# Side-chain choices in a minibinder for a 2TM effector domain

How does a small protein grip a helical surface that is partly oily and partly polar? Covering nonpolar side chains is generally favorable, but a hydroxyl or charged group that loses its water needs a new partner. That is the problem posed by this site on the SMODS and SLOG-associating 2TM effector domain-containing protein from Gammaproteobacteria. The binder is a helical miniprotein of 72 residues.

Target sequence: MSQSELLEKWRRMIVRLQIEHEVGARDFEKFSWKLGIPCVALSAVVSASAFSSIANSELVWPRYLAAGFSILTLVLSSLQTFLNFDSRAAAHQDAAEKLGAMAREIQEELASGKQDGSLGAVVTDLRKRLDAVLADAPTLPKSTIRRLGAGGGVPGDLARQEQDSVSV

Starting binder sequence: LGILIYIFNNPEAREFVFSLFAEQMRRLREGIEEEGSEGLRRLYRFQLAILAHNASAFRAVVTGDPSYFFHN

Backbone model:
Amino acid sequence: MSQSELLEKWRRMIVRLQIEHEVGARDFEKFSWKLGIPCVALSAVVSASAFSSIANSELVWPRYLAAGFSILTLVLSSLQTFLNFDSRAAAHQDAAEKLGAMAREIQEELASGKQDGSLGAVVTDLRKRLDAVLADAPTLPKSTIRRLGAGGGVPGDLARQEQDSVSV
Amino acid sequence: LGILIYIFNNPEAREFVFSLFAEQMRRLREGIEEEGSEGLRRLYRFQLAILAHNASAFRAVVTGDPSYFFHN
């Protein structure tokens, strides 16, 4: 296998890894919103129930609603902090940006028309940088990897980006 | 339902639940100070405000003292 062929294989792998991390970032952003929106809705219910309890002390149901939903809000807040979805999304996005920059560098080196003999230092340098990026990158959830392996769940803009890298 | 009745009738349970509110608010404050991303800090500030409001409402309704709700 020539060094130019090796670099092209690595470029395709890097683009795939970039897309995997972008999908992961989007998944964690969606989970963050899935927890944040219910918190707002529950807080509105808590406010209405607590105010009703204060304004009309003969009813005890608003007191139970306010207490129950405030505890539920506490549970959702604790779950979000424990799962740390926002930090995971940011880490995946950072990995995707680094991988995208590397893929563009490989494409520039291949377009320069350099001979295989002059690519050895480039291959070694890129291998070291790729290993460093992957060492720092967060691990993708198995459900995300399984979904991408089945060929579903890739957003259309990312799927087009991956297809363009293969066909060019 | 029974868990709520227990909390309303047990002062130790009330204080334990409020301590859980306080602990989560402390974690959110630490997250605000440690996060470099402005977007994450805004999210944590928003969640801290929501949780502080819910903690005040909780204390007001379990004690029957509305001053907790209005004086947050």
């Amino acid at each position: 296998m020539s060094q130019s062929e090796l670099l092209e294989k690595w470029r395709r792998m890097i683009v795939r890894l970039q897309i995997e991390h972008e999908v992961g970032a989007r998944d964690f952003e969606k989970f963050s919103w899935k927890l944040g929106i219910p918190c707002v809705a529950l807080s509105a219910v808590v406010s209405a129930s607590a105010f009703s309890s204060i304004a009309n002390s003969e009813l005890v149901w608003p007191r139970y609603l306010a207490a129950g939903f405030s505890i539920l809000t506490l549970v959702l807040s604790s779950l979000q902090t424990f799962l740390n979805f926002d930090s995971r999304a940011a880490a995946h996005q950072d990995a995707a940006e680094k991988l995208g920059a590397m893929a563009r560098e490989i494409q520039e080196e291949l377009a320069s028309g350099k001979q295989d003999g002059s690519l050895g230092a480039v291959v070694t340098d890129l291998r070291k940088r790729l290993d460093a990026v992957l060492a720092d990158a967060p691990t993708l959830p198995k459900s995300t990897i399984r979904r991408l392996g089945a060929g579903g769940g890739v957003p259309g803009d990312l799927a087009r980006q991956e297809q363009d890298s293969v066909s060019v | 339902l029974g868990i709520l009745i227990y909390i309303f009738n047990n002062p130790e349970a009330r204080e334990f639940v409020f301590s859980l509110f306080a602990e989560q608010m402390r974690r959110l404050r630490e997250g605000i100070e440690e996060e470099g991303s402005e977007g994450l800090r805004r999210l944590y500030r928003f969640q801290l405000a929501i949780l502080a409001h819910n903690a005040s409402a909780f204390r007001a309704v379990v004690t029957g003292d509305p001053s907790y709700f209005f004086h947050n």

All structures and effects on binding described here are predicted by computation, not measured in a laboratory. Each variant makes one substitution in the reference, which is the best design so far and initially the starting binder.

## Ile5 to Trp

Problem: What happens when Ile5, in the binder's first helix, becomes a bulky Trp?

Solution: Predicted binding is essentially unchanged, and the reference keeps Ile5. Isoleucine rests against target Tyr64, whereas tryptophan only grazes it. A larger side chain offers more surface, but here that surface does not turn into closer packing.

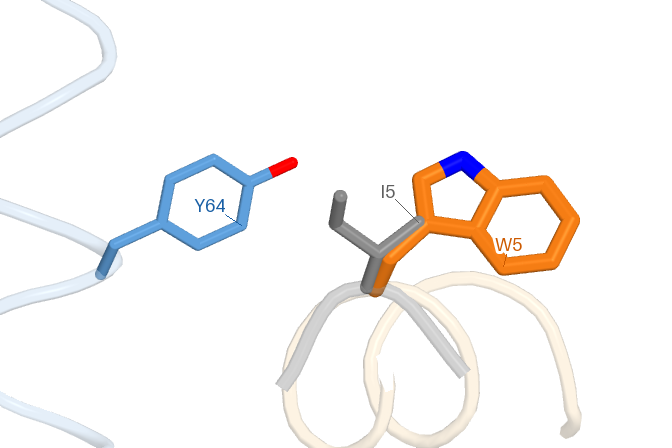
Binder Ile5 to Trp near target Tyr64, with the old side chain in gray, the new one in orange and the target residue in blue. Throughout, dashed lines are the polar contacts of just the one model drawn; the text goes by what most predictions agree on, which may be fewer bonds.

## Leu43 to Ile

Problem: Does changing Leu43 to Ile, its isomer, matter in the binder's third helix?

Solution: Predicted affinity stays about the same, so the substitution is set aside. Leucine makes only glancing contact with target Ser32, Gln80 and Asp86, and isoleucine just brushes Asp86. Neither hydrocarbon can form hydrogen bonds with these polar neighbors.

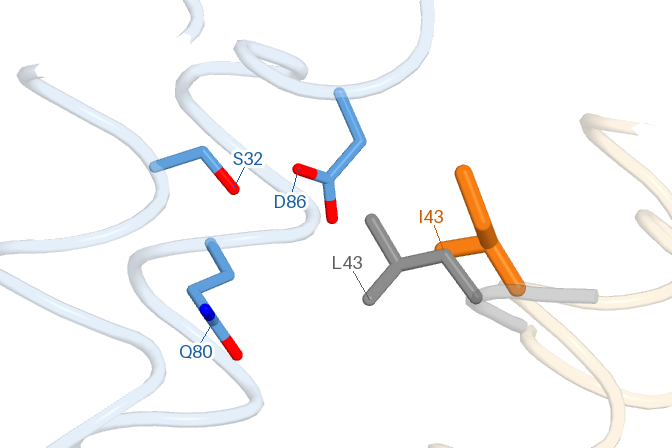
Binder Leu43 to Ile, with target Ser32, Gln80 and Asp86.

## Leu43 to Arg

Problem: How does the binder fare with a positive charge at the same position, through Leu43 to Arg?

Solution: Predicted affinity is higher, and this variant becomes the reference. Where leucine hardly reaches the target, arginine lies against Asp86 and forms a salt bridge with it. Binder Gln47 loses its hydrogen bond to target Gln80, but the new charge pair appears to outweigh that loss. Set beside the neutral isoleucine result, this suggests that complementary charge is what counts here.

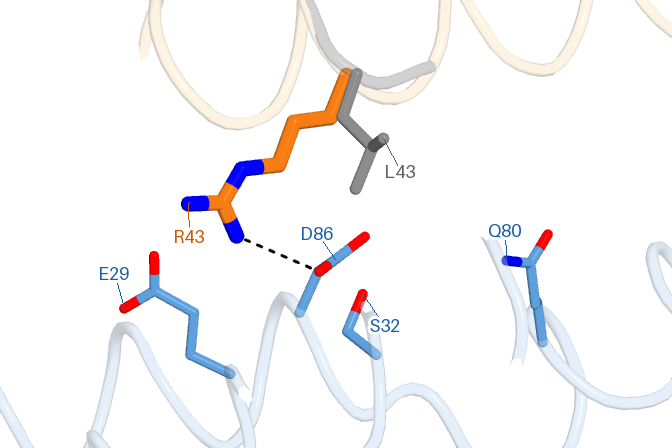
Binder Leu43 to Arg, with target Glu29, Ser32, Gln80 and Asp86.

## Phe8 to Leu

Problem: Phe8 to Leu removes an aromatic ring from the binder's first helix. What follows?

Solution: There is no clear change in predicted binding, and Phe8 stays. Phenylalanine lies against target Arg63, Tyr64 and Ala67, and leucine retains the latter two. Elsewhere, binder Arg14 comes near the like-charged target Arg63, and binder Phe70 leaves target Ile54. The interface seems to absorb these shifts.

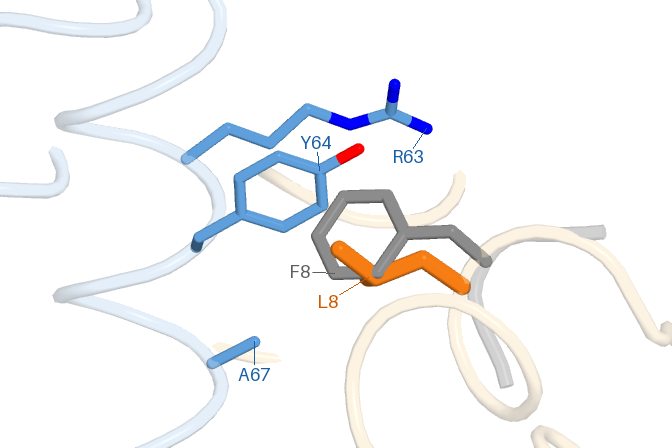
Binder Phe8 to Leu, with target Arg63, Tyr64 and Ala67.

## Phe18 to Leu

Problem: What does the same exchange do in the binder's second helix, as Phe18 to Leu?

Solution: It leaves predicted affinity about level and is not carried forward. Neither side chain has a lasting contact with the target, which probably explains the indifference. Binder Arg43 loses its packing against target Asp86, though the salt bridge remains.

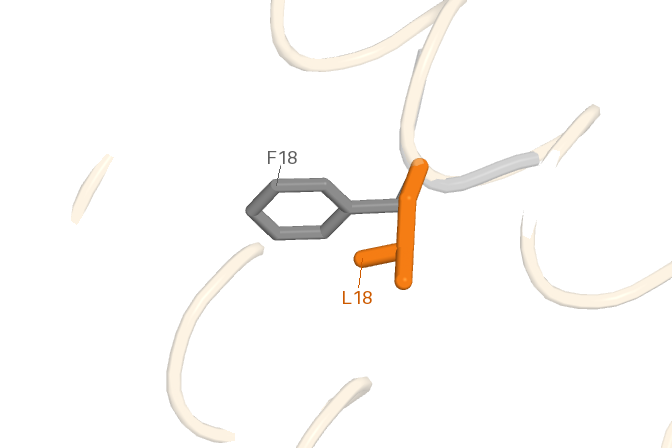
Binder Phe18 to Leu, with no target residue near enough to be drawn.

## Gln47 to Arg

Problem: Gln47 to Arg places another positive charge one helical turn from binder Arg43. What is the effect?

Solution: The substitution is predicted to boost binding, and the reference now carries both arginines. In the preceding reference, Gln47 forms a hydrogen bond with target Asp86. Arginine makes a salt bridge there instead, while also lying along target Gln80 and hydrogen bonding to Thr81. Its length and charged tip plausibly let it serve several polar partners at once. The gain comes even though binder Gln24 loses its packing and hydrogen bonds with target Ser77.

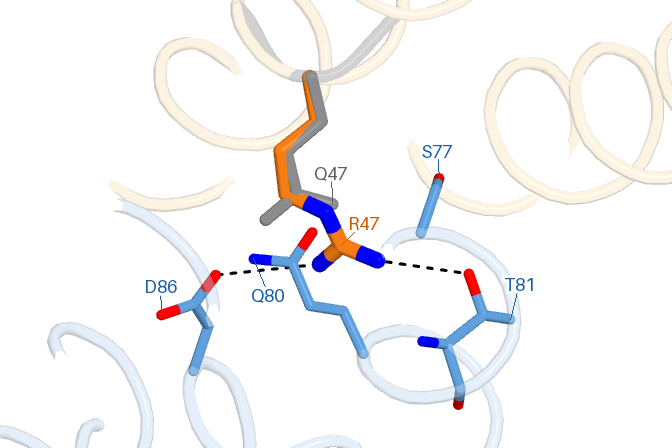
Binder Gln47 to Arg, with target Ser77, Gln80, Thr81 and Asp86.

## Leu51 to Ile

Problem: Leu51 to Ile moves a side-chain branch closer to the backbone of the binder's third helix. Does it matter?

Solution: Predicted binding is effectively unchanged, so Leu51 remains. The side chain's contact shifts from target Leu74 to Thr73 and Ser77. Binder Gln24 regains its interactions with Ser77, while binder Asn54 loses a hydrogen bond to Thr73 and binder Leu40 parts from target Ser87. These gains and losses may roughly cancel.

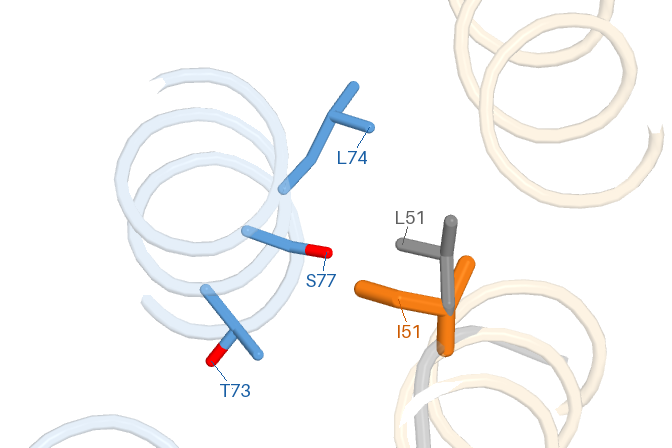
Binder Leu51 to Ile, with target Thr73, Leu74 and Ser77.

## Leu4 to Ala

Problem: What comes of shortening Leu4 to Ala in the binder's first helix?

Solution: Predicted affinity is lower, and the reference retains leucine. Leu4 spreads over target Tyr64, Ala67 and Gly68, while alanine only skims Tyr64 and Gly68. Among other shifts, binder Phe8 loses contact with Ala67. Alanine and glycine project very little from the target helix, so the binder probably has to supply the bulk that fills the space above them.

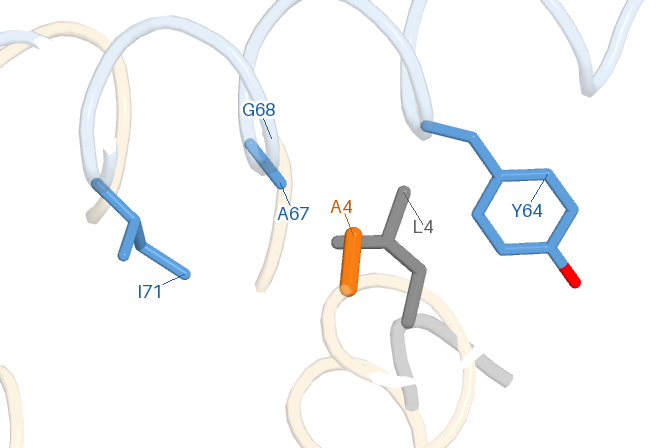
Binder Leu4 to Ala, with target Tyr64, Ala67, Gly68 and Ile71.

## Ile50 to Pro

Problem: How does the design respond to Ile50 to Pro, midway along the binder's third helix?

Solution: Predicted binding is sharply reduced, and the variant is dropped. Isoleucine lightly touches target Cys39, Ser43 and Thr73, and proline has similarly faint contact with Cys39, Val40 and Ser43. Binder Val17 leaves target Ile71 while other contacts appear, so the contacts alone do not explain so large a loss. The likelier cause is the backbone: proline lacks the amide hydrogen used in helical hydrogen bonding and tends to kink a helix.

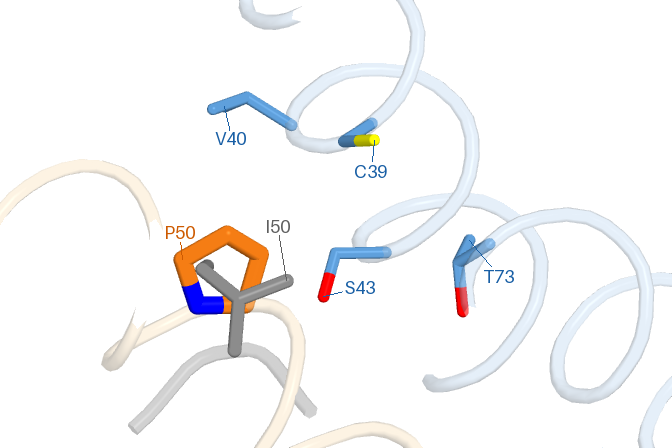
Binder Ile50 to Pro, with target Cys39, Val40, Ser43 and Thr73.

## Phe21 to Lys

Problem: In the binder's second helix, Phe21 to Lys trades a ring for a flexible, charged chain. What results?

Solution: Predicted affinity is far lower, so Phe21 is kept. Its ring sits against target Ser70 and Leu74. With lysine, the binder cannot be placed reliably on the target, leaving no new contacts to interpret. Losing the ring's packing is a plausible cause, and burying a charge could add to the cost.

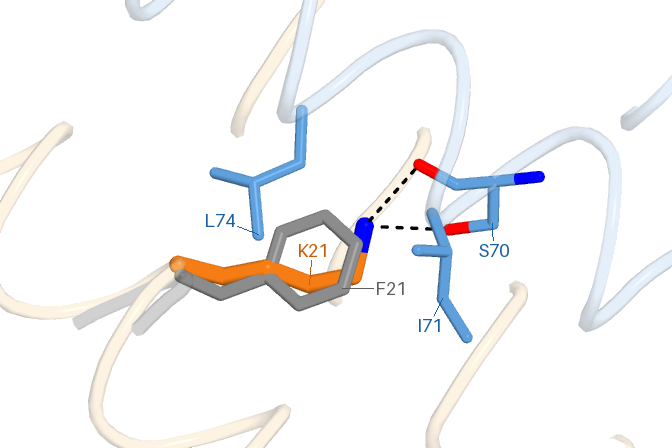
Binder Phe21 to Lys, with target Ser70, Ile71 and Leu74.

## Phe8 to Lys

Problem: What does that exchange do in the binder's first helix, as Phe8 to Lys?

Solution: Predicted binding is about the same, and the reference stands. Lysine gives up the ring's packing against target Arg63, Tyr64 and Ala67 and brings a positive charge near Arg63. This looks unfavorable, as does binder Val17 leaving target Ile71. New contacts from binder Leu1 to target Tyr64 and binder Leu20 to target Leu74 may compensate, or position 8 may simply contribute little.

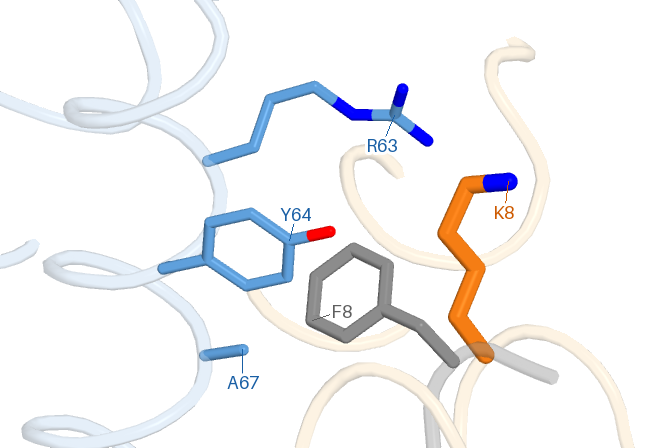
Binder Phe8 to Lys, with target Arg63, Tyr64 and Ala67.

## Phe21 to Ile

Problem: How does the binder fare with Phe21 to Ile, which keeps this second-helix position nonpolar?

Solution: The substitution is predicted to diminish binding greatly and is not adopted. Once again, no trustworthy bound arrangement emerges without the ring that covers target Ser70 and Leu74. Since isoleucine and lysine both fare so poorly, charge cannot be the whole explanation. The size and flat shape of phenylalanine probably matter, either at the interface or in supporting the binder's fold.

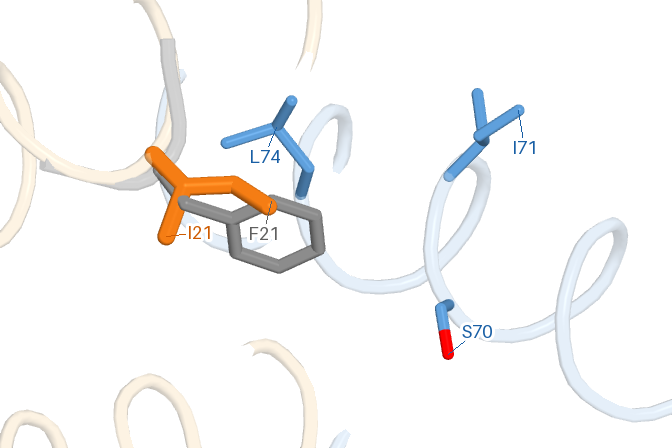
Binder Phe21 to Ile, with target Ser70, Ile71 and Leu74.

## Val61 to Tyr

Problem: Val61 to Tyr adds a ring and a hydroxyl late in the binder's third helix. What is the outcome?

Solution: Predicted binding is reduced, and valine stays. Val61 nestles among target Ala50, Arg63, Ala66 and Ala67, with its backbone hydrogen bonded to Arg63. Tyrosine keeps that bond, contacts target Ser49, Ala50 and Ala66, and adds hydrogen bonds to the target backbone at Val46 and Ala50. However, binder Leu4 loses target Ala67 and binder Phe69 loses target Ile54. The larger residue may win its own contacts by disturbing the surrounding fit.

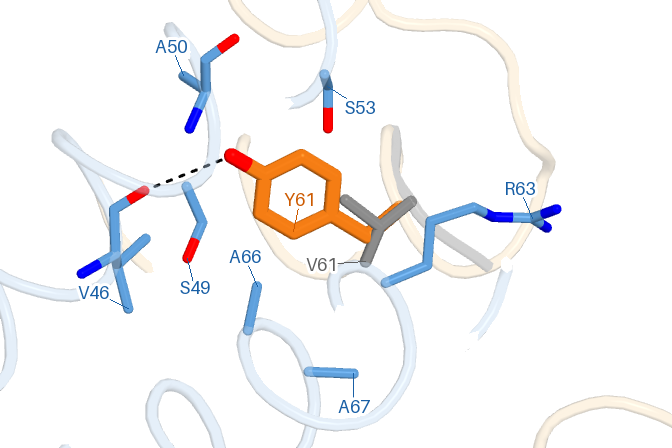
Binder Val61 to Tyr, with target Val46, Ser49, Ala50, Ser53, Arg63, Ala66 and Ala67.

## Phe46 to Met

Problem: Does Phe46 to Met, in the binder's third helix, make a difference?

Solution: Predicted affinity hardly moves, and Phe46 is retained. Phenylalanine leans on target Val40, whereas methionine reaches target Trp33. Binder Gln24 also recovers its interactions with target Ser77. One nonpolar contact appears to stand in for another.

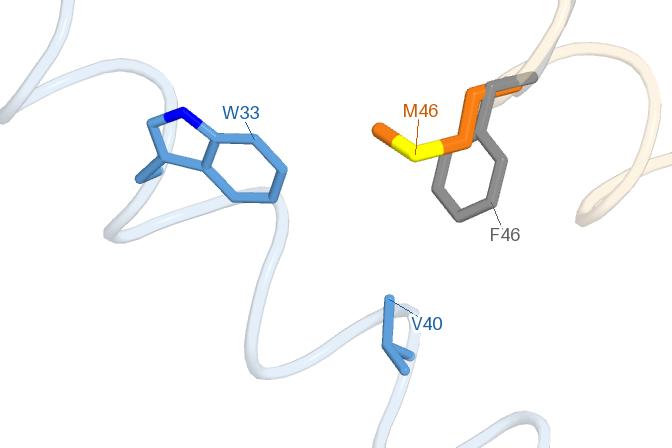
Binder Phe46 to Met, with target Trp33 and Val40.

## Val62 to Lys

Problem: What happens when Val62 to Lys puts a positive charge near the end of the binder's third helix?

Solution: The variant has lower predicted affinity and is set aside. Valine only brushes target Arg63 and Ala67, and lysine finds no consistent partner. Neighboring binder Val61 loses its backbone hydrogen bond to Arg63 and its contact with target Ala66, while binder Phe8 loses Ala67. Despite some new packing elsewhere, the result suggests that Val62 helps to seat its neighbors.

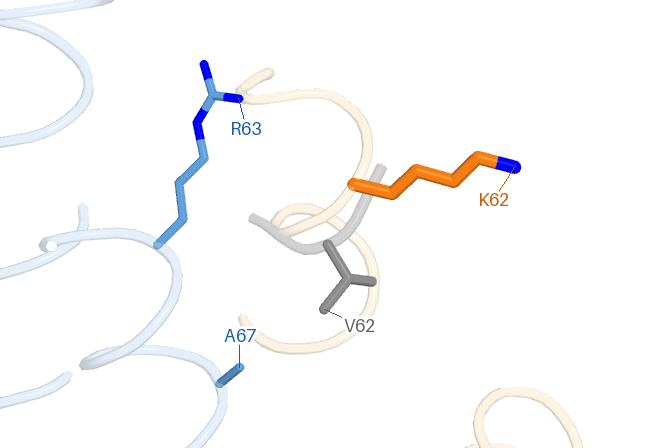
Binder Val62 to Lys, with target Arg63 and Ala67.

## Asn54 to Leu

Problem: Asn54 to Leu replaces an amide in the binder's third helix with a hydrocarbon of similar size. How does it fare?

Solution: This change is predicted to diminish binding, so Asn54 remains. Asparagine hydrogen bonds to target Ser43 and Thr73 and fits against Ser70 and Thr73. Leucine touches all of these and Val46 too, but cannot make the hydrogen bonds. Covering hydroxyl groups without offering them a partner probably costs more than the added packing returns.

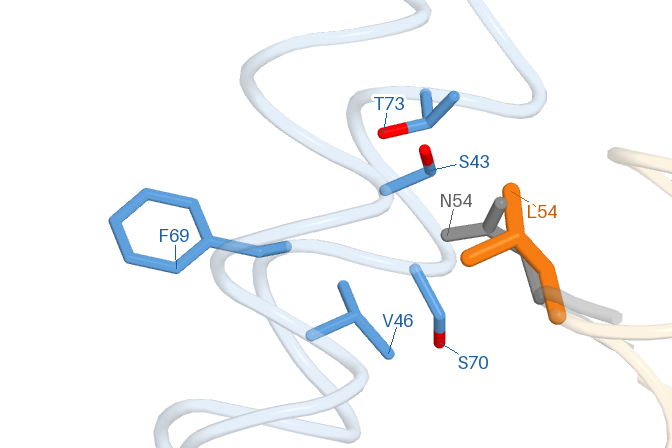
Binder Asn54 to Leu, with target Ser43, Val46, Phe69, Ser70 and Thr73.

## Phe8 to Tyr

Problem: What is the effect of adding a hydroxyl in the binder's first helix, through Phe8 to Tyr?

Solution: Predicted binding is much as before, and the reference is kept. Tyrosine preserves contact with target Arg63 and Tyr64 but not Ala67, and binder Val61 loses its backbone hydrogen bond to Arg63. With leucine, lysine and tyrosine all about neutral, position 8 looks permissive.

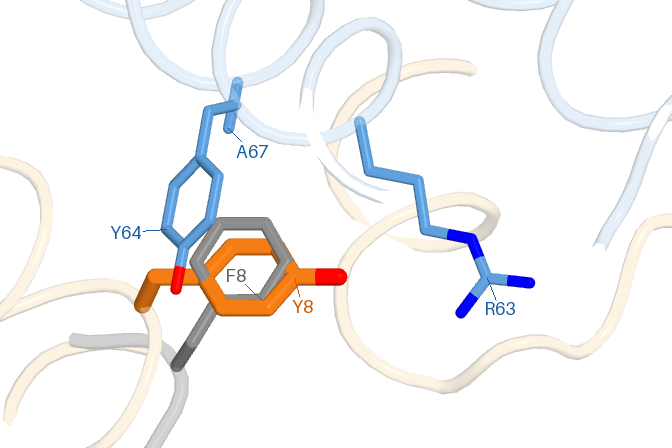
Binder Phe8 to Tyr, with target Arg63, Tyr64 and Ala67.

## Val62 to Glu

Problem: How does a negative charge fare in the binder's third helix, with Val62 to Glu?

Solution: Predicted binding is reduced, and Val62 stays. Glutamate loses valine's light contact with target Arg63 and Ala67 and forms no lasting salt bridge. Binder Leu4 and Val61 both lose Ala67, and Val61 loses its backbone hydrogen bond to Arg63. That bond also disappears in the neutral Phe8 to Tyr variant, so it is unlikely to be the sole cause. Since both charges do harm at position 62, disturbed nonpolar packing is a more consistent explanation than repulsion.

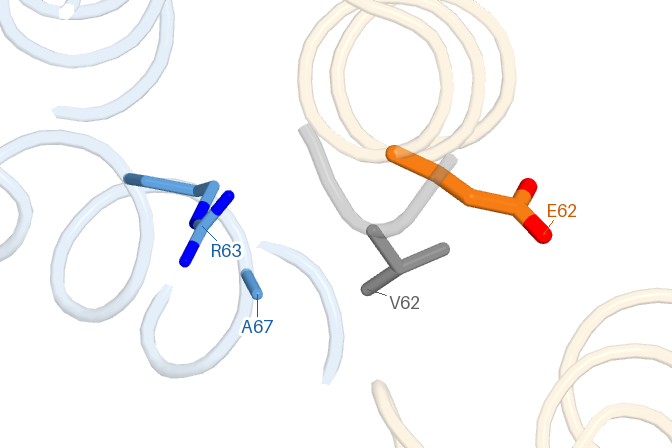
Binder Val62 to Glu, with target Arg63 and Ala67.

## Ile5 to Asp

Problem: Ile5 to Asp brings a short acidic side chain into the binder's first helix. What follows?

Solution: Predicted binding is improved, and this variant becomes the reference. Like isoleucine, aspartate rests against target Tyr64, but it adds a hydrogen bond to that residue. Binder Leu20 also gains contact with target Leu74, and binder Arg43 gains a hydrogen bond to target Ser32. Since tryptophan brings no benefit here, a polar partner for the tyrosine seems more useful than bulk, although the distant changes may contribute.

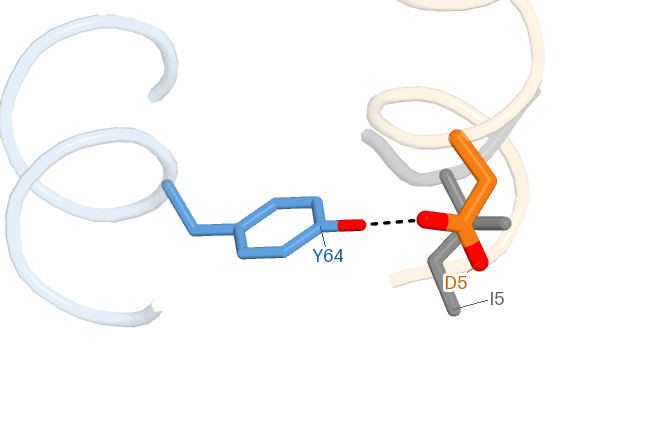
Binder Ile5 to Asp, with target Tyr64.

## Ile5 to Asp, Leu43 to Arg and Gln47 to Arg together

The best design in the series carries these three substitutions. Its predicted affinity is far higher than that of the starting binder, and its interface is modelled with confidence.

Final binder sequence: LGILDYIFNNPEAREFVFSLFAEQMRRLREGIEEEGSEGLRRRYRFRLAILAHNASAFRAVVTGDPSYFFHN

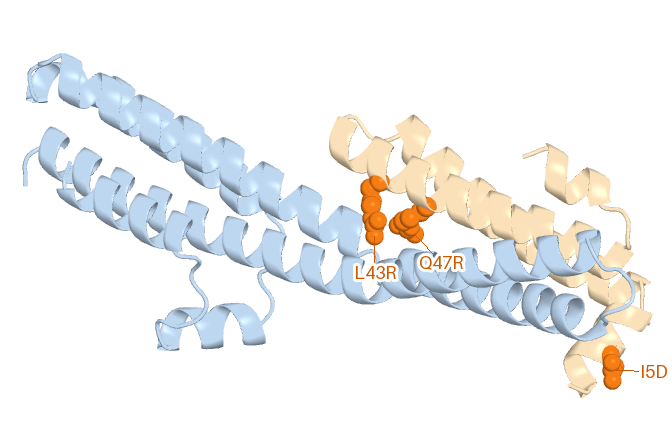
The whole final complex, with the target in pale blue, the binder in pale orange and the side chains that differ from the start as orange spheres.

## What this target wants from a binder

The predictions favor well-fitted nonpolar side chains along the target helix running from Arg63 to Leu74. Binder position 21 does best with phenylalanine, position 4 with the reach of leucine, and positions 61 and 62 with compact valines. Binder Phe58 also covers target Ala67 and Ile71, and the binder's fourth helix covers target Ile54, though no substitution tests those residues directly.

Where the target is polar, the predictions favor matching chemistry: arginines at binder positions 43 and 47 for target Asp86, asparagine at 54 for target Ser43 and Thr73, and aspartate at 5 for target Tyr64. Binder positions 8, 18, 46 and 51 tolerate the alternatives tried.

The binder changes to avoid, by these predictions, are above all proline at position 50 and loss of the ring at 21. Also disfavored are shrinking Leu4, putting a large ring at 61, placing either charge at 62, and trading the hydrogen bonds of Asn54 for nonpolar contact.